Side-chain swaps in a minibinder against a Pseudoalteromonas protein

The target is a STAS/SEC14 domain-containing protein from Pseudoalteromonas, possibly a single domain of it.

Target sequence: MAIEHGTFTLKLLPNNIVLADAKGPWNIEAVEHYHHDIAEIVASFNGAPWRHIAILRSETLFMPDVVARLEQHFLWRKKHNVLSDTTILSNSFSENISKQQIHRMFEKFDMPHFFANDLDAALKQINELNAL

Starting binder: DDDDDDSEESRRRKRMAYWVLIKAAFFILYSGEITDLDDLFDYFVDLNEDNNLNLSDDEIERVVDFAYDMYQKGEYGGSYELAEKFIDSMM

Structure prediction before any mutation:
Amino acid sequence: MAIEHGTFTLKLLPNNIVLADAKGPWNIEAVEHYHHDIAEIVASFNGAPWRHIAILRSETLFMPDVVARLEQHFLWRKKHNVLSDTTILSNSFSENISKQQIHRMFEKFDMPHFFANDLDAALKQINELNAL
Amino acid sequence: DDDDDDSEESRRRKRMAYWVLIKAAFFILYSGEITDLDDLFDYFVDLNEDNNLNLSDDEIERVVDFAYDMYQKGEYGGSYELAEKFIDSMM
């Protein structure tokens, strides 16, 4: 049995914004745990739309098996009414290539995705999106 | 005795550098953007410099060869353990 690698926390912000703060590296067990926890929060929205912000720290590149599991989770997000995903790379050891990997994952599923430099910028982006 | 913290920190940083390069190699190979070994090597020489990973050209070549071999064999699943064994062999 593989031990969970990496850490994360989830926080519900106003207006159905789910904030993840996660420090890599992560294995499949960590993604499974994250999926179960965020699914409980999203269930509380009773099908209402929501948005996700993820702060990813440290070792932010995903192994191929983790990518495959995250892609299954992305399909779940689409089916559960996510409106947008925003990624904040903070103190990442591989920022440029992590941006490429993450962008490709969201592009593959035609999911609205943005990068932001920090939480304040991410929230400003979301406010602008809500005004459209 | 583990009284040489600088040596242990240096080893941890080097292990992290190998992990970054291996994961990047898998990402690029899986995406299909670069599949020629010489082009992949050149890309990772740039990546090593851009991220201050401090690996030698020989070390980069070995990582690229390892990742390419795993890619060709389709051994993505469970690759953490194989990569860890490879990194141990480089240390």

All structures and binding outcomes here are computed predictions, and none comes from an assay.

1. Swapping M16->L, V20->L and K23->W in the binder's first helix, with E33->Q in the following loop, is predicted to weaken binding greatly. In the parent sequence, the best design so far, K23 and E33 form salt bridges with target E59 and R104. The variant removes both charges and adds bulk, but it has no reliable pose to show which swap matters.

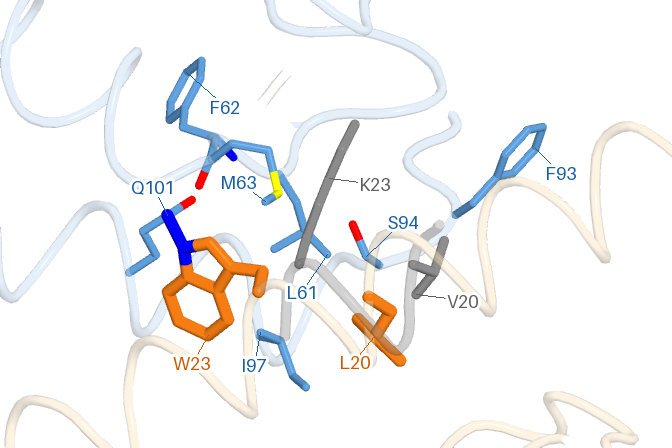
K23->W and V20->L near target L61, M63 and F93, with old side chains gray, new ones orange and target residues blue, as in every close-up. In every panel, a dashed line is a polar contact in that particular model; a bond that most other predictions lack is treated as absent in the text.

2. When introduced into helix 1, A24->D and I28->V sharply impair predicted binding. Both original residues rest against target I97. The variant's placement is uncertain, but a carboxylate beside that hydrocarbon side chain would plausibly be costly.

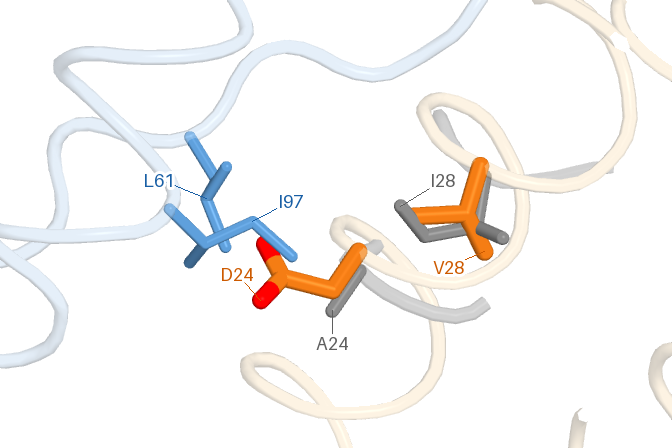
A24->D and I28->V, overlaid on the parent's pose, with target L61 and I97.

3. Computationally, the binder carrying K23->L, L47->I and Y80->N binds far less favorably than the parent sequence. These positions, in helices 1, 2 and 4, originally meet target E59, I97 and H5, respectively. Three separate patches change at once, and no dependable complex emerges to tell their effects apart.

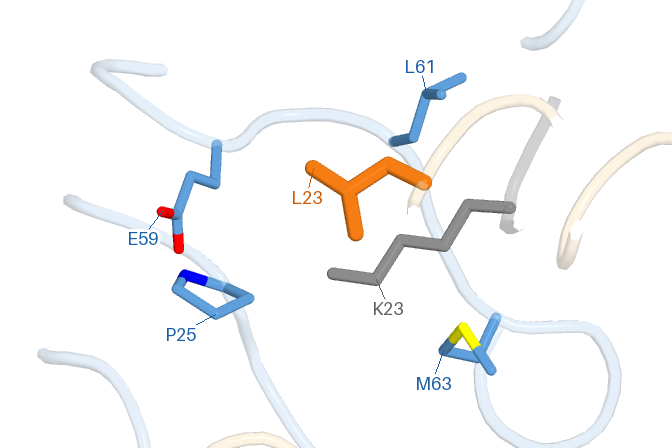
K23->L with target P25, E59, L61 and M63.

4. F26->W and F27->A in helix 1, with E33->S in the loop, greatly weaken modelled binding. Binder F26 normally covers target M63 and P64, while F27 lies against I97, Q100, Q101 and R104. The new pose is unresolved, though alanine could hardly replace so broad a contact.

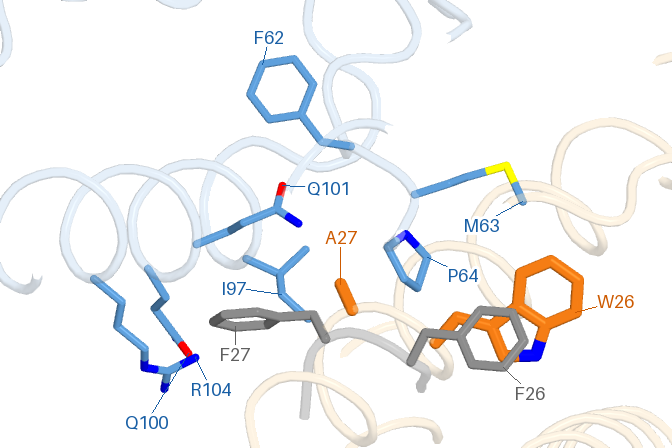
F27->A and F26->W with target M63, P64, I97 and Q101.

5. Introducing W19->Y, F27->M and I28->L into helix 1 severely impairs predicted binding. Binder W19 only grazes target E59 and M63, whereas F27 and I28 both press on I97. Flexible methionine may be a poor substitute for a flat ring, but the variant docks too uncertainly to check.

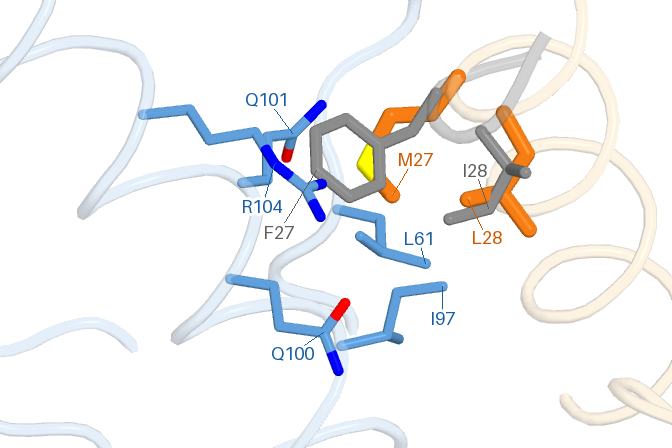
F27->M and I28->L with target I97, Q100, Q101 and R104.

6. The variant with K23->Q, A24->L and I28->V in helix 1 and Y80->V in helix 4 is computed to bind much less well than the parent sequence. It has no trustworthy pose. Leucine may crowd target I97 where alanine fitted, and valine gives up the ring that touched target H5.

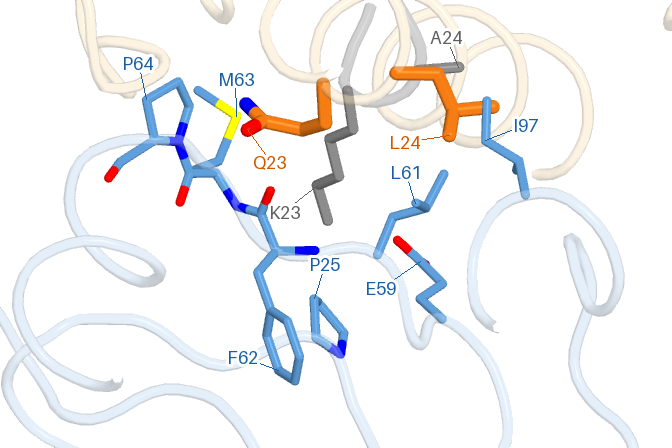
K23->Q and A24->L, overlaid on the parent's pose, with target E59, L61, M63 and I97.

7. F26->L and F27->M in helix 1, plus E33->K in the loop, weaken predicted binding. Both aromatic rings go, and a positive charge replaces the partner of target R104. Poorer packing or repulsion could be responsible, as the model settles on no clear arrangement.

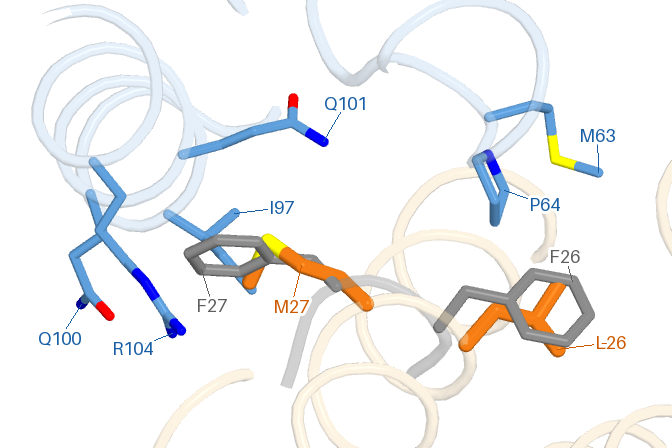
F27->M and F26->L with target M63, P64, I97 and R104.

8. When M16->R and K23->A enter helix 1 and K73->N enters helix 3, predicted binding improves greatly, and this variant becomes the parent sequence. Binder R16 keeps methionine's contacts with target E59 and F93 and takes over the E59 salt bridge from K23. A23 still touches target L61 and M63, and its small size may let the helix settle closer. Binder W19, I22 and Y76 gain contacts with target P25, M63 and D65, respectively, while I28 leaves I97. Position 73 makes no lasting contact before or after.

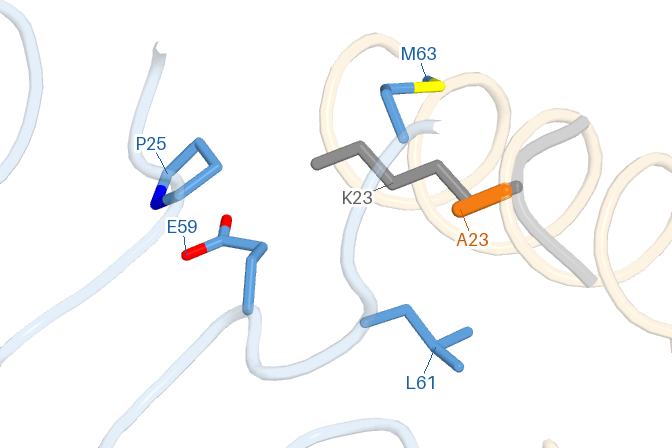
K23->A with target P25, E59, L61 and M63.

9. Computationally, the binder with I22->L, A23->Y and F27->M in helix 1 and A83->V in helix 4 binds far worse than its parent. Binder I22, A23 and A83 all pack against target M63, so larger or reshaped side chains may not fit around it. Without a credible pose, losing the F27 ring is an equally possible cause.

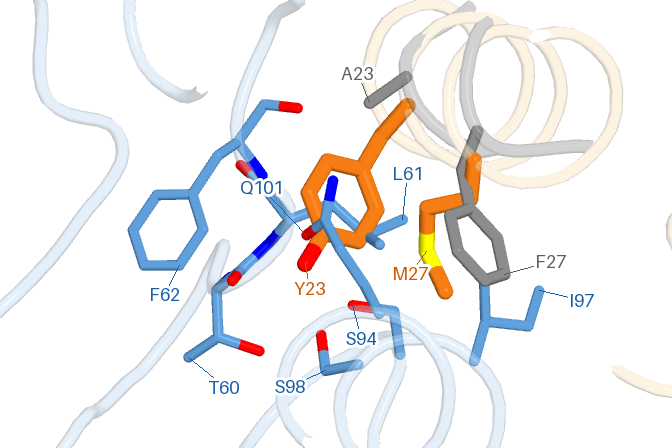
A23->Y and F27->M, overlaid on the parent's pose, with target L61, I97 and Q101.

10. W19->F and A24->S in helix 1 strengthen predicted binding, and both are carried forward. The smaller ring at 19 keeps target P25 and M63 and lets go of E59, while serine stays against target I97. Phenylalanine may suit this nonpolar patch better, although the contacts change too little to explain the gain.

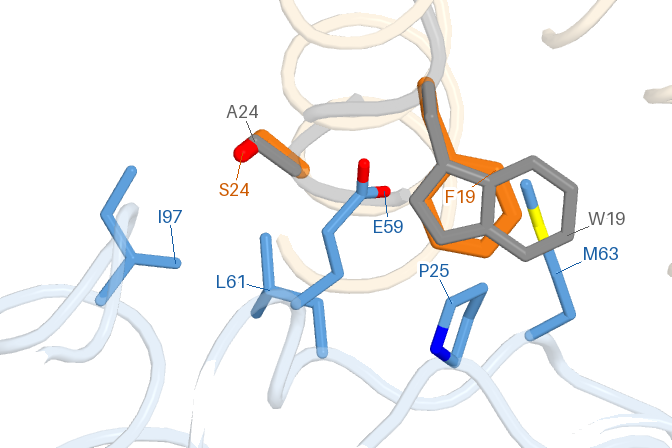
W19->F and A24->S with target P25, E59, M63 and I97.

11. Adding R16->H, L47->F and Y80->E, in helices 1, 2 and 4, impairs predicted binding. Histidine trades the salt bridge to target E59 for a hydrogen bond, and F47 loses leucine's contact with target I97. Binder Y80 by now spans target H5, P25, W26, N27 and M63. Glutamate gives up H5, P25 and W26, picks up V66 and brings negative charge near target D65, probably a poor exchange.

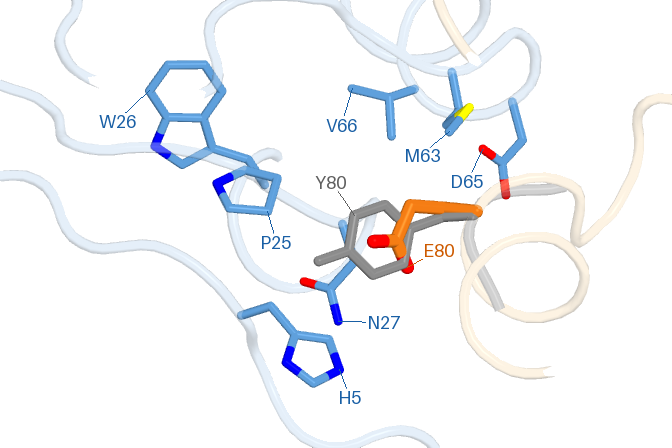
Y80->E with target H5, P25, W26, N27 and D65.

12. The binder carrying F26->Y in helix 1, E33->D in the loop and A83->E in helix 4 is modelled to bind far less favorably than the parent sequence. All three positions keep their target partners, but binder I22, Y30 and Y76 lose contact with target M63, P64 and D65. A hydroxyl and a carboxylate beside nonpolar M63 may disturb the surrounding fit.

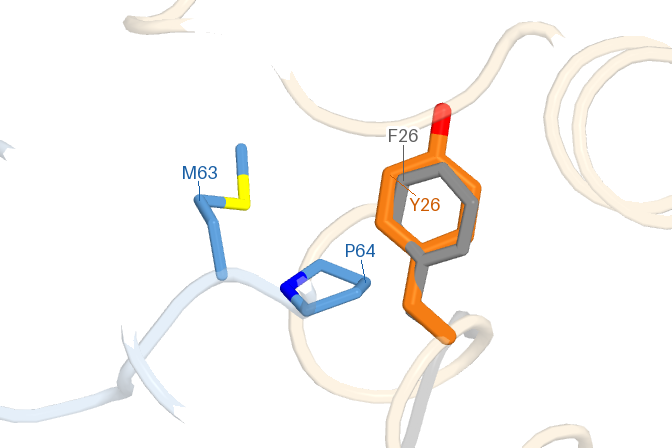
F26->Y with target M63 and P64.

13. R16->I and F27->Y in helix 1 leave predicted binding about as it is, and the parent sequence stays. Isoleucine still packs against target E59 and F93, and tyrosine against I97, Q100 and Q101. The salt bridges to target E59 and R104 both vanish, suggesting that packing matters more here than charge pairing.

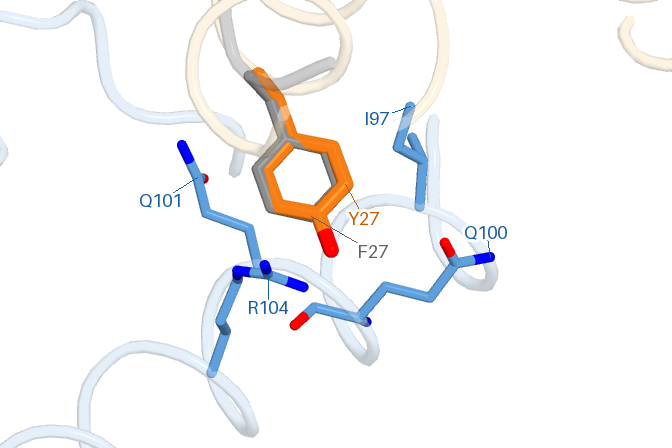
F27->Y with target I97, Q100, Q101 and R104.

14. When introduced together, V20->Y, I22->S and F27->L in helix 1 and E84->D in helix 4 strongly impair computed binding. Binder Y20 reaches target I97, but S22 loses M63, and L27 loses Q100 and R104. Binder A23 and L47 also slip from target M63 and I97, so the added bulk apparently fails to offset the lost packing. Position 84 has no stable target contact either way.

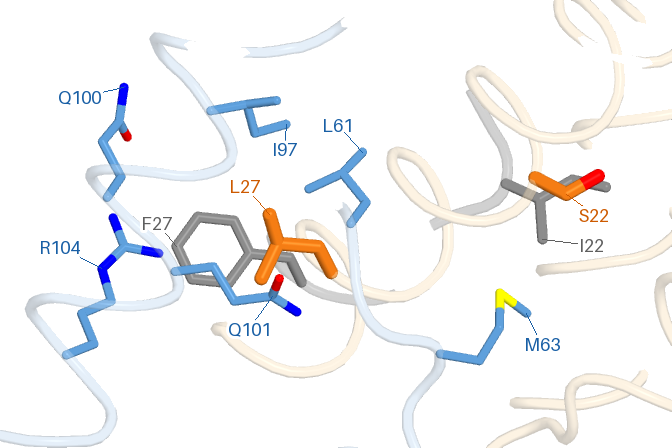
F27->L and I22->S with target M63, I97, Q100 and R104.

15. Computationally, the binder with S10->G in helix 1, E33->I and Y76->I in loops, and S79->T in helix 4 binds more favorably, and it becomes the parent sequence. Binder I33 packs against target R104 in place of the salt bridge. I76 keeps target P64 but releases D65 and A68, T79 preserves serine's hydrogen bonds to D65, and position 10 stays off the interface. These contacts do not single out a cause.

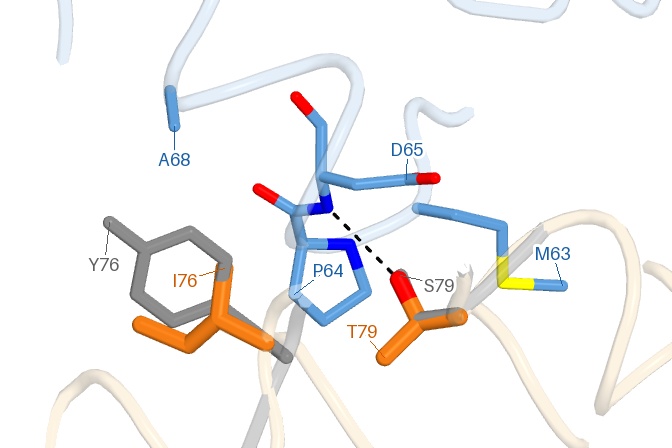
S79->T and Y76->I with target P64, D65 and A68.

16. I28->Y, F44->I and I60->V, in helices 1, 2 and 3, strengthen predicted binding and are kept. Binder Y28 only brushes target I97 and Q100, and positions 44 and 60 have no persistent target contact. Binder S31 gains a backbone hydrogen bond to target R104, while R16 parts from E59. Repacking within the binder may shift helix 1, but the reason for the gain is unclear.

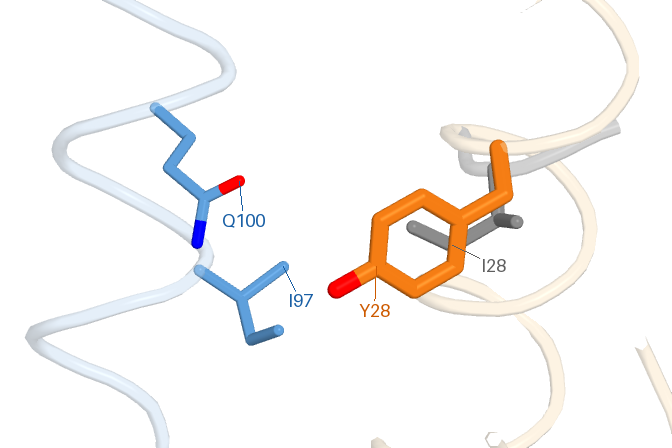
I28->Y with target I97 and Q100.

The best design combines variants 8, 10, 15 and 16. It has a confidently modelled interface and is predicted to bind far better than the start.

Final binder: DDDDDDSEEGRRRKRRAYFVLIASAFFYLYSGIITDLDDLFDYIVDLNEDNNLNLSDDEVERVVDFAYDMYQNGEIGGTYELAEKFIDSMM

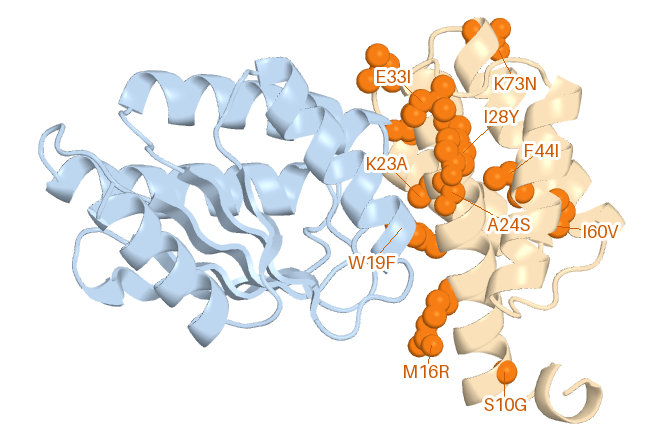
The final complex, with the target pale blue, the binder pale orange and side chains that differ from the start as orange spheres.

The predictions favor a close, largely nonpolar fit around target M63 and P64, supplied by binder F19, I22, A23, F26, Y30 and A83. They also favor an aromatic ring at binder 27 across target I97, Q100, Q101 and R104, with L47 against I97. Binder Y80 covers target H5, P25, W26 and N27, while the backbone around 78 to 80 and a small hydroxyl side chain at 79 hydrogen-bond to target D65. Salt bridges to target E59 and R104 appear dispensable.

Because every swap came in company, the warnings are inferences. The predictions disfavor bulk at binder 23, 24 and 83, acidic side chains at 24, 80 and 83, replacing F26, shrinking I22, and removing the rings at 27 and 80.